# Exploring a nanobody's interface with a tautomerase family protein

The target is a tautomerase family protein from a Chloroflexota bacterium, possibly a single domain of it.

Target sequence: MINYTCIVQEGVVPNDLRAKLAANIKRISASVLDIDADSIPLEYSEIRNGFGFRGGEVSTTSMIRGQLTEPIDQETREDFMKQLLDMWRAETGCSVDELIVSVRDPQ

The binder is a nanobody of 117 residues, with binding loops CDR1, CDR2 and CDR3.

Starting sequence: EVQLVESGGGLVQPGGSLRLSCVGSGRSSNSYDVGWYRQAPGQEPEFLARISLLDGTTYADSVKGRFTISRDLAKSTVYLQMDYLKPEDTAVYYCNAYNPFKGRTAWGQGTQVTVSS

The two are predicted to dock like this:
């Protein structure tokens, strides 16, 4: 099982796109983990304009942060993260420098 | 596991149209790449079309422009719209689900399409 917090910057990811991005994250996750996509919790955390920096400037960077309940092997994790990255970029048009993807094992 | 059931085959005149349905059921039924294939008697199986997990589509050259693959997530169904049918399109049509992360493949039972004047 996995749950997500997706960090987005105000004004960078259109609100009408966010439902599609969430659905796609869940479908990729369901395929990788062999679980029900509808069972995957996902929430957005929006940073207000001007309330976050990257590299000393107002950030345009989003983050997909996934937390697993059971570990996966590193080769699967890297392919999984690349699929999430490629999907998000295809939908949003963002650069590779505007997205961070993390899929973490349990603590 | 996913289970697939095809339907919508039948007899049609040349120039006619059919829409095939591939209904998925079971765990993660909407979380696979889905492809359509056909096999005529005495022939090797032929790839026709595929819709990826994220709705990217690929077509074989032999059917491009005549066949259209689509997905309805609410119904867990993948469609193959076949237009301008020819006698050469006569075959058993199969849908296939593929999960690249698990290496698992599932096939439907097939549906007969016959194009006859």
């Amino acid at each position: 099982m996995i749950n997500y917090t997706c960090i987005v910057q105000e004004g960078v990811v259109p609100n009408d796109l966010r439902a599609k991005l969430a659905a796609n994250i869940k479908r990729i996750s369901a395929s990788v983990l062999d679980i029900d996509a509808d069972s995957i919790p996902l929430e957005y955390s929006e940073i207000r304009n001007g309330f976050g920096f990257r590299g000393g400037e107002v950030s345009t960077t989003s983050m997909i942060r996934g937390q697993l309940t059971e570990p996966i092997d590193q080769e699967t994790r890297e392919d999984f993260m690349k699929q999430l990255l490629d999907m998000w970029r295809a939908e949003t048009g963002c650069s590779v420098d505007e997205l961070i993807v993390s899929v973490r094992d349990p603590q | 596991e996913v289970q697939l059931v095809e339907s919508g085959g039948g007899l049609v005149q040349p120039g006619g149209s059919l829409r095939l349905s591939c209904v998925g059921s079971g765990r993660s039924s909407n979380s696979y790449d889905v492809g359509w294939y056909r096999q005529a008697p005495g022939q090797e199986p032929e790839f026709l079309a595929r819709i990826s997990l994220l709705d990217g589509t690929t077509y074989a050259d032999s059917v491009k422009g005549r066949f259209t693959i689509s997905r309805d997530l609410a119904k867990s169904t993948v469609y193959l719209q076949m237009d301008y049918l020819k006698p050469e399109d006569t075959a058993v049509y199969y849908c296939n689900a593929y999960n690249p992360f698990k290496g698992r493949t599932a096939w439907g039972q097939g549906t007969q399409v016959t194009v006859s004047s």

Numbering runs sequentially along each chain, without an antibody scheme. The target site spans two helical stretches, Asn24 to Leu33 and Thr76 to Met87, plus the loop residues Asp34, Ile35 and Asp36.

Initially, the binder's CDR1 meets target Ala30, Ser31 and Ile35. CDR2 lies against target Asn24, Arg27, Ile28 and Met87, while CDR3 reaches target Ser31, Val32, Asp34 and Gln83.

Every structure and binding outcome here is predicted, and none is measured. Each variant is built from and compared with the current lead, the best design up to that point.

## 1. S31K and Y32W

What happens when two neighboring CDR1 residues become larger?

Result: Predicted binding is weaker, and the starting design remains the lead. Binder Ser31 originally rests against target Ala30 and Ser31, while binder Tyr32 only grazes target Asp34. The variant cannot be placed reliably, so crowding is only a possible explanation.

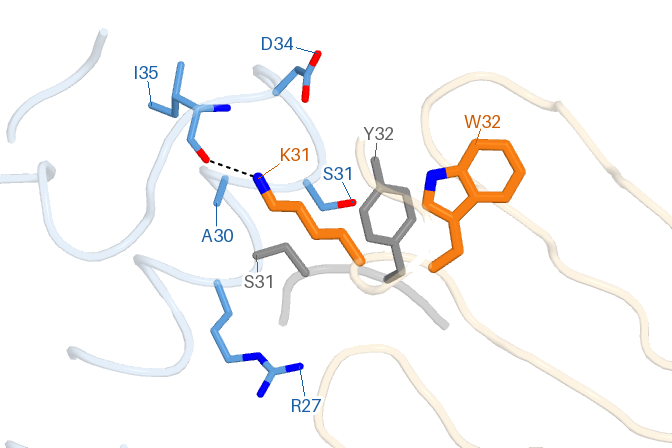
S31K and Y32W near target Ala30, Ser31 and Asp34, with old side chains gray, new ones orange and target residues blue. These views use one predicted model apiece and draw its polar contacts as dashes; a bond that most other predictions lack is treated as absent in the text.

## 2. S31N, P100K and F101W

How does asparagine in CDR1 fare alongside lysine and tryptophan in CDR3?

Result: Predicted binding is much stronger, and this variant becomes the current lead. Binder Asn31 keeps serine's contacts and adds hydrogen bonds to the backbone of target Ala30 and Ile35. Where proline had no steady partner, binder Lys100 forms a salt bridge with target Asp79.

Binder Trp101 retains phenylalanine's contacts with target Ser31, Val32 and Gln83, and its larger ring system also reaches Thr76, Asp79 and Phe80. These gains apparently outweigh losses such as binder Ser28's hydrogen bond to target Ile35, though no edit can be credited alone.

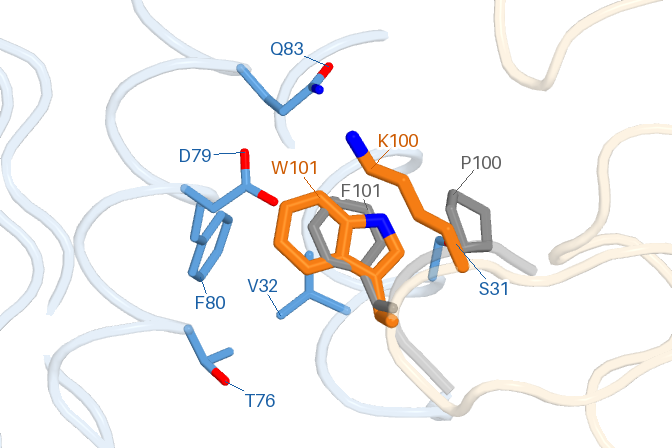
F101W and P100K beside target Val32, Thr76, Asp79, Phe80 and Gln83.

## 3. N31V and W101S

What if binder position 31 turns nonpolar and position 101 becomes small?

Result: The variant is dropped, with much weaker predicted binding and no dependable pose. Valine's side chain cannot hydrogen-bond to the target backbone, and serine is too small to span both helices as tryptophan does. Either loss could be responsible.

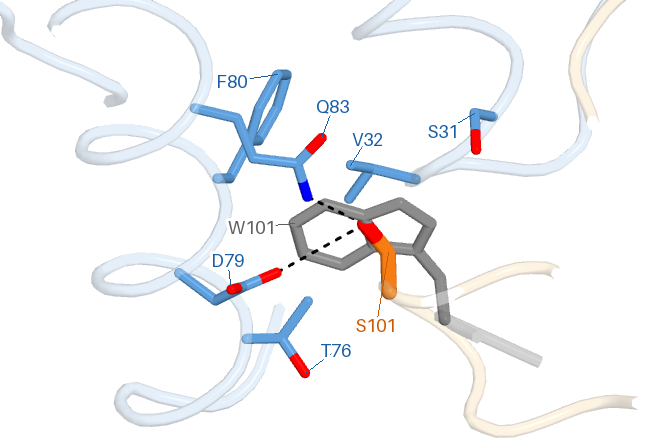
W101S beside target Val32, Asp79 and Phe80.

## 4. N30Y, D55E and R104I

What comes of one edit in each binding loop?

Result: Predicted binding weakens sharply, so the lead stands. In the lead, binder Asn30 bonds through its backbone to target Arg27, which binder Asp55 brushes, and binder Arg104 pairs with target Asp34. Isoleucine cannot keep that salt bridge, but the variant's uncertain placement leaves the cause open.

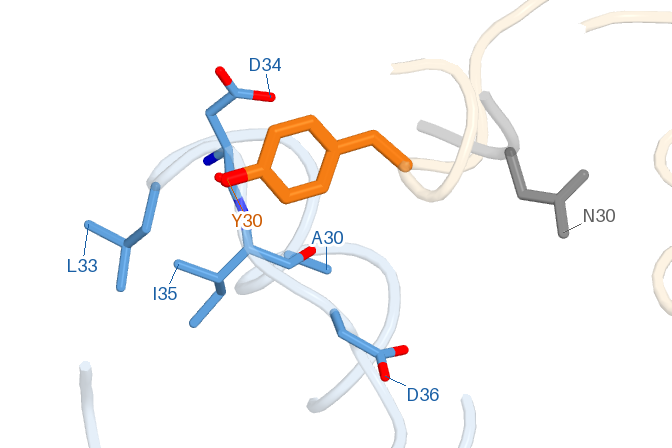
N30Y, overlaid on the earlier design's pose, near target Ala30, Asp34 and Ile35.

## 5. L53V

Does shortening a hydrophobic CDR2 side chain matter?

Result: Predicted binding is stronger, and L53V is carried forward. Like leucine, binder Val53 lies against target Arg27 and Ser31, with a backbone hydrogen bond to that arginine. Binder Asn31 gains a hydrogen bond to target Asp34, while binder Asn30 and Asn99 lose bonds to target Arg27 and Ser31, respectively. These shifts do not clearly explain the gain.

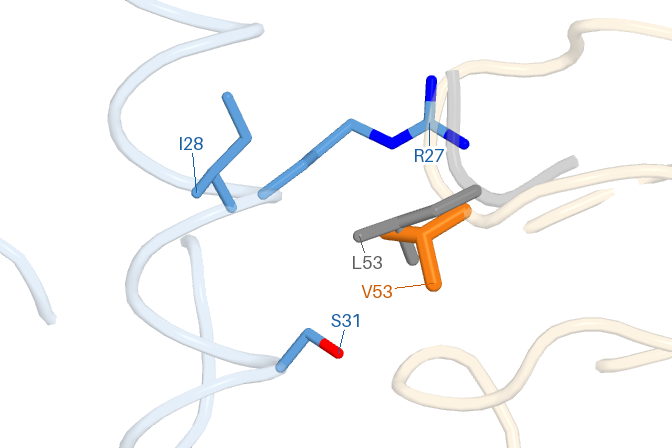
L53V beside target Arg27, Ile28 and Ser31.

## 6. S28N and L54I

What follows from an amide in CDR1 and a differently branched side chain in CDR2?

Result: The pair gives stronger predicted binding, and both edits enter the lead. Binder Ser28 hardly reached target Asp34, whereas Asn28 hydrogen-bonds to its side chain and backbone and rests against target Ile35. Binder Ile54 keeps leucine's contacts with target Asn24, Ile28 and Met87. Binder Arg71 also no longer sits near the like-charged target Arg27. The new bonds plausibly help, but the edits' separate effects are unknown.

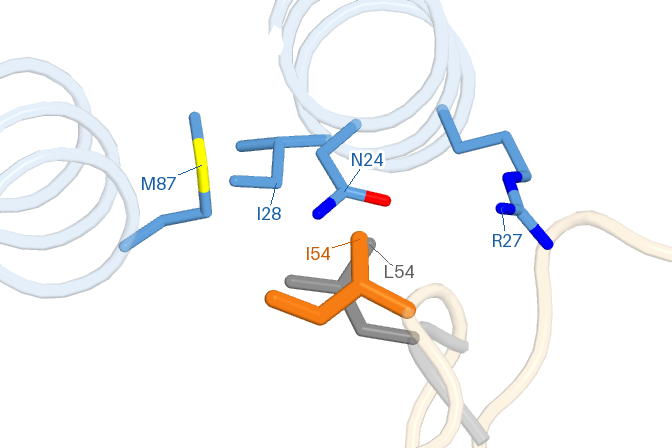
L54I among target Asn24, Arg27, Ile28 and Met87.

## 7. K102V

What does exchanging a CDR3 lysine for valine do?

Result: Predicted binding is essentially unchanged, and the lead keeps Lys102. Lysine touches target Leu33 and Asp34, while valine touches only Asp34. The extra reach and charge seem to contribute little.

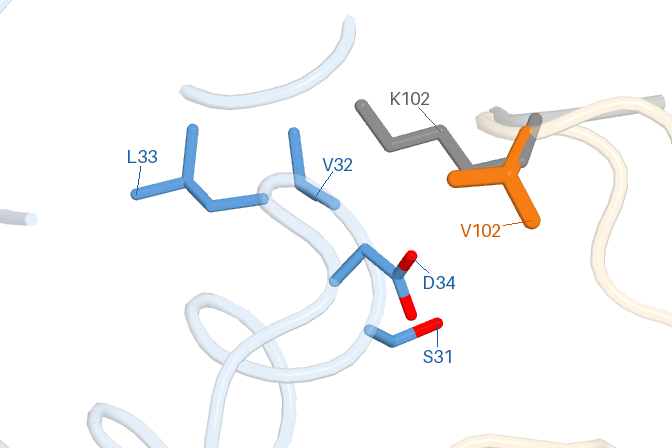
K102V beside target Leu33 and Asp34.

## 8. N28D

How does an acid compare with an amide at binder position 28?

Result: Much weaker binding is predicted, so the lead retains Asn28. Aspartate loses the hydrogen bonds to target Asp34 and the packing against target Ile35. Although similar in shape to asparagine, it lacks a side-chain hydrogen bond donor and probably repels the target's aspartate.

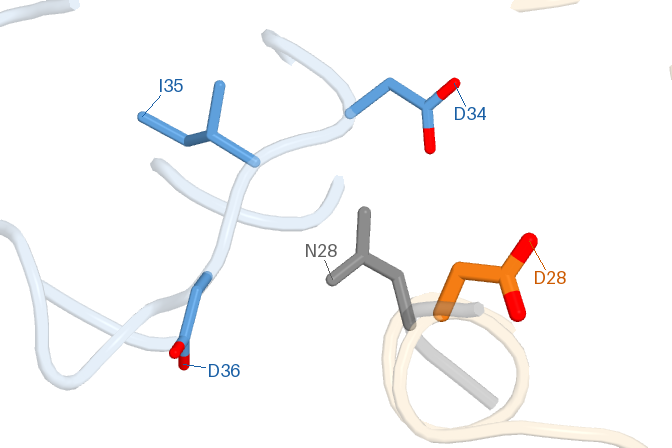
N28D near target Asp34, Ile35 and Asp36.

## 9. S29A and K102V

What if the CDR3 valine is paired with alanine in CDR1?

Result: Predicted binding stays about level, and neither edit is kept. Binder position 29 has no lasting target contact as serine or alanine, and binder Val102 again gives up only the contact with target Leu33.

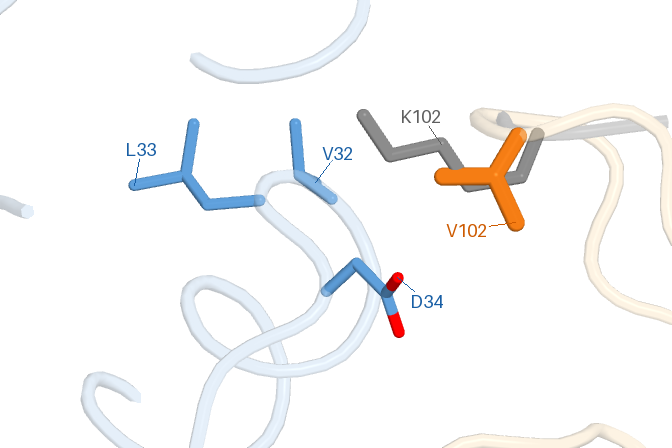
K102V near target Val32, Leu33 and Asp34.

## 10. V53I, K100I and R104D

What happens when a CDR2 residue grows, one CDR3 charge is removed and another is reversed?

Result: Predicted binding is far weaker, leaving the lead in place. Binder Ile53 adds contacts with target Arg27 and Ile28, but the salt bridges to target Asp79 and Asp34 disappear. Losing those charge pairs is the likeliest cause.

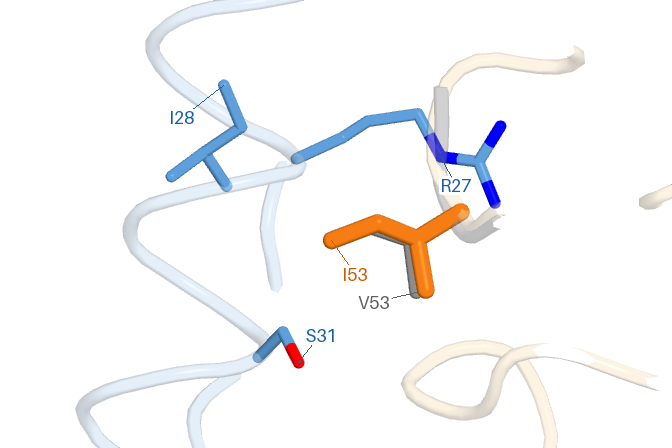
V53I beside target Arg27, Ile28 and Ser31.

## 11. R27T, N31D and I54F

How do threonine and aspartate in CDR1 combine with a ring in CDR2?

Result: The edits are discarded, as predicted binding is much weaker and no reliable pose emerges. Binder Arg27 only skims target Asp34 in the lead. Aspartate cannot donate binder Asn31's side-chain hydrogen bonds, and phenylalanine may fit poorly against target Ile28 and Met87.

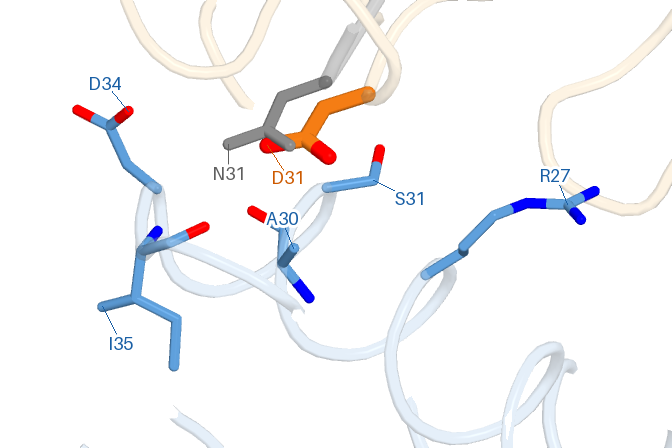
N31D near target Ala30, Asp34 and Ile35.

## 12. R104H

What changes with histidine at binder position 104?

Result: Weaker predicted binding keeps Arg104 in the lead. Histidine, shorter and mostly neutral, loses the salt bridge to target Asp34. Binder Lys102 takes over that pairing, but binder Trp101 trades its packing against target Thr76, Asp79 and Phe80 for a hydrogen bond to Asp79. The arginine may therefore help position CDR3.

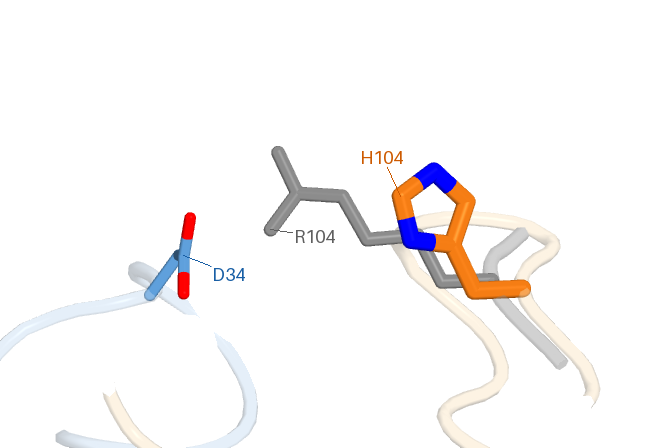
R104H beside target Asp34.

## 13. N28G, N31M and V53I

What if two CDR1 asparagines are replaced as a CDR2 valine grows?

Result: Predicted binding falls steeply, and the lead is unchanged. The variant has no trustworthy pose, but neither glycine nor methionine offers the amide that bonds to the target around Ala30, Asp34 and Ile35. The part played by binder Ile53 is unclear.

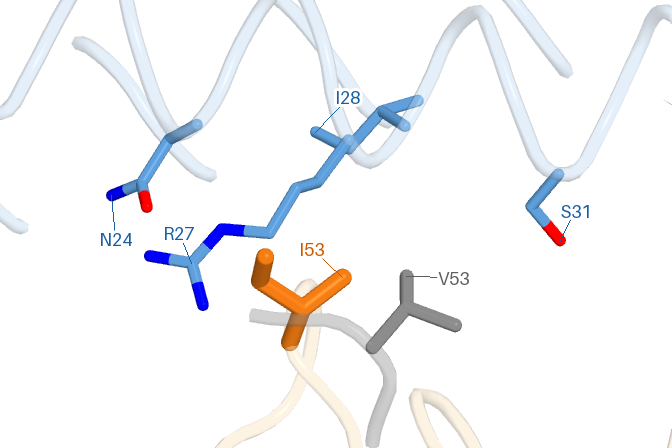
V53I, overlaid on the earlier design's pose, near target Arg27, Ile28 and Ser31.

## 14. N31V and R104Q

How does valine in CDR1 fare with glutamine in CDR3?

Result: Neither edit is adopted, since predicted binding is much weaker. The pose is unresolved. A plausible cause is the removal of both binder Asn31's amide and the positive charge that pairs with target Asp34.

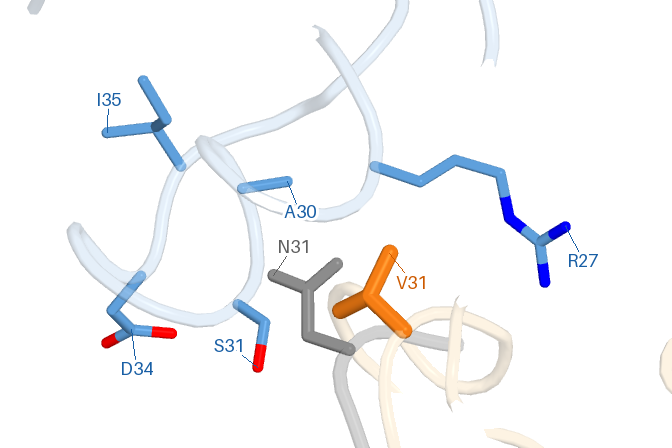
N31V near target Ala30, Ser31 and Ile35.

## 15. R27W and N31F

What do two new aromatic side chains in CDR1 bring?

Result: They bring far weaker predicted binding and are set aside. Binder Arg27 is peripheral in the lead, whereas binder Asn31 sits against the target backbone, where a ring may not fit. Without a credible pose, this remains an inference.

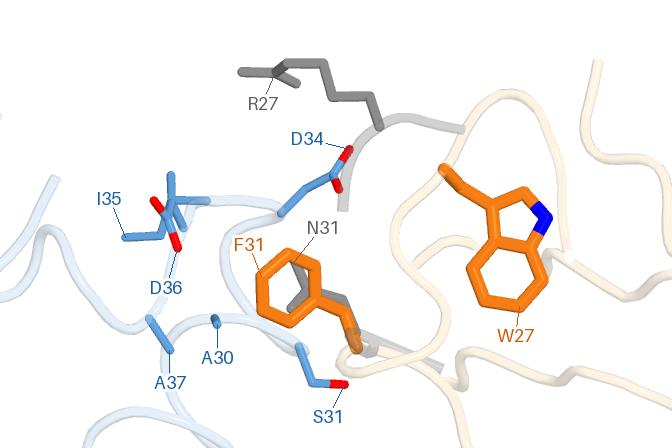
N31F and R27W near target Ala30, Asp34, Ile35 and Asp36.

## 16. I54M

How does unbranched methionine compare with isoleucine in CDR2?

Result: Predicted binding is much weaker, so binder Ile54 stays. Methionine still meets target Asn24 and Ile28, but touches Arg27 instead of Met87. Binder Arg71 approaches the like-charged target Arg27, and binder Trp101 loses target Phe80. A branched side chain may seat the whole interface better.

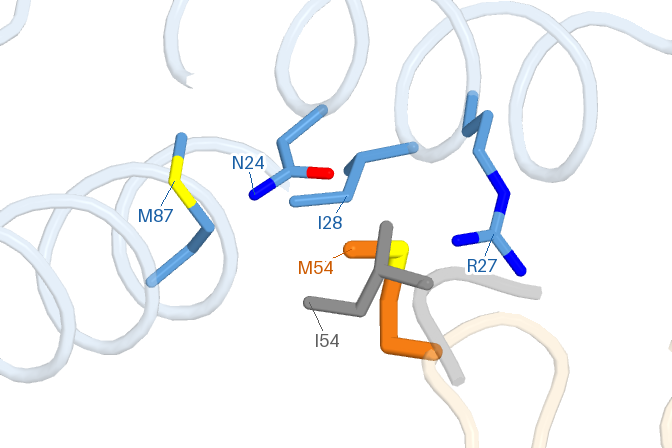
I54M among target Asn24, Arg27, Ile28 and Met87.

## 17. N31Y and D55S

What follows from tyrosine in CDR1 and serine in CDR2?

Result: The lead holds, as predicted binding weakens greatly and the variant's placement is uncertain. In the current lead, binder Asp55 forms a salt bridge with target Arg27, which serine cannot do. Tyrosine may also be too bulky to replace binder Asn31.

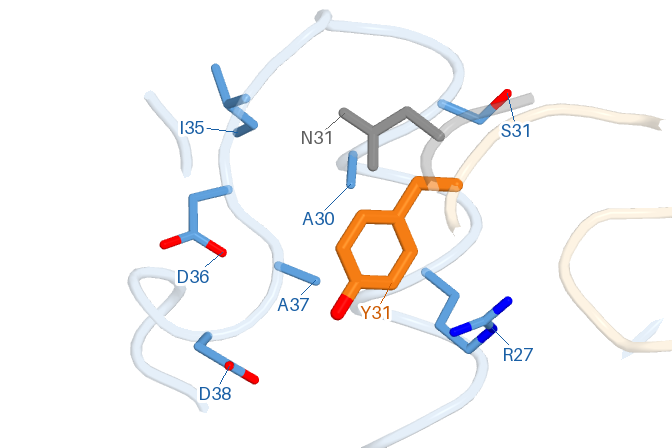
N31Y near target Arg27, Ala30, Ser31 and Ile35.

## 18. N31S, V53L and W101F

What happens when three binder positions return to their starting residues?

Result: Predicted binding is far weaker, and the reversions are not kept. Binder Ser31 bonds to the backbone of target Arg27 instead of Ala30 and Ile35, and binder Leu53 leans on target Ile28 rather than Ser31. Binder Phe101 misses target Thr76, Phe80 and Gln83, and binder Asp55 loses its salt bridge. Several of these changes may contribute.

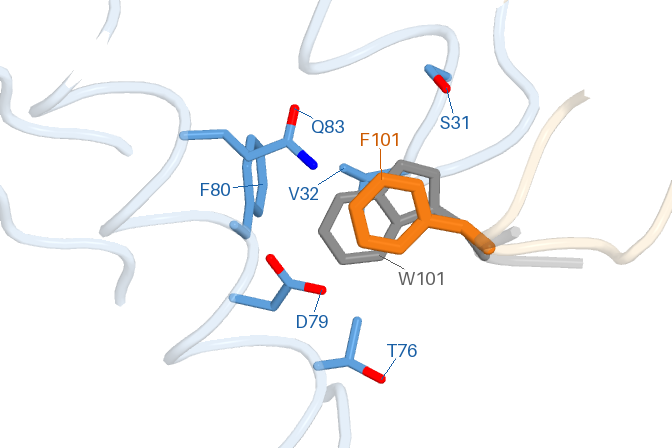
W101F beside target Val32, Thr76, Phe80 and Gln83.

## 19. W101L

How does an aliphatic side chain perform at binder position 101?

Result: Leucine gives much weaker predicted binding, and the lead keeps Trp101. Of tryptophan's broad footprint, only the contact with target Val32 survives. This single edit suggests that the position needs a wide surface as well as hydrophobicity.

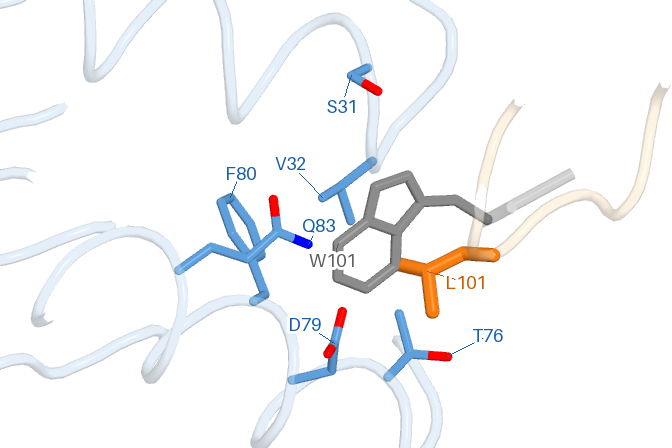
W101L beside target Val32, Asp79, Phe80 and Gln83.

## The resulting design

The best design overall is variant 6, carrying S28N, S31N, L53V, L54I, P100K and F101W. Its predicted binding is much stronger than the starting design's, and its interface is modelled with confidence.

Final sequence: EVQLVESGGGLVQPGGSLRLSCVGSGRNSNNYDVGWYRQAPGQEPEFLARISVIDGTTYADSVKGRFTISRDLAKSTVYLQMDYLKPEDTAVYYCNAYNKWKGRTAWGQGTQVTVSS

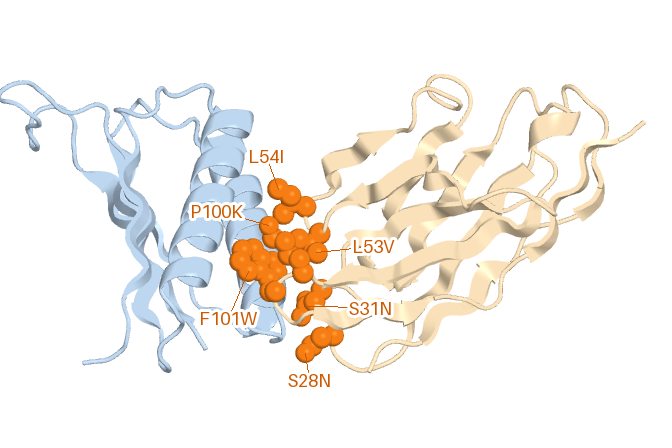
The final complex, with the target pale blue, the binder pale orange and side chains that differ from the start as orange spheres.

## What does this target want from a binder?

In CDR3, the predictions favor tryptophan at position 101, spanning both target helices, with binder Asn99 hydrogen-bonding to target Ser31. Positive charges flank the ring: binder Lys100 pairs with target Asp79 and binder Arg104 with target Asp34, though only the arginine's role is tested alone.

In CDR1, they favor asparagines at positions 28 and 31, whose neutral amides bond to the target backbone. Every variant replacing binder Asn31 has much weaker predicted binding, although each carries other edits too. In CDR2, they favor compact, branched Val53 and Ile54, with Asp55 facing target Arg27.

Binder positions 29 and 102 tolerate the edits tried. The predictions argue against aspartate at binder position 28, methionine at 54, smaller side chains at 101 and losing the positive charge at 104. Less directly, they also disfavor bulky, nonpolar or acidic residues at binder position 31.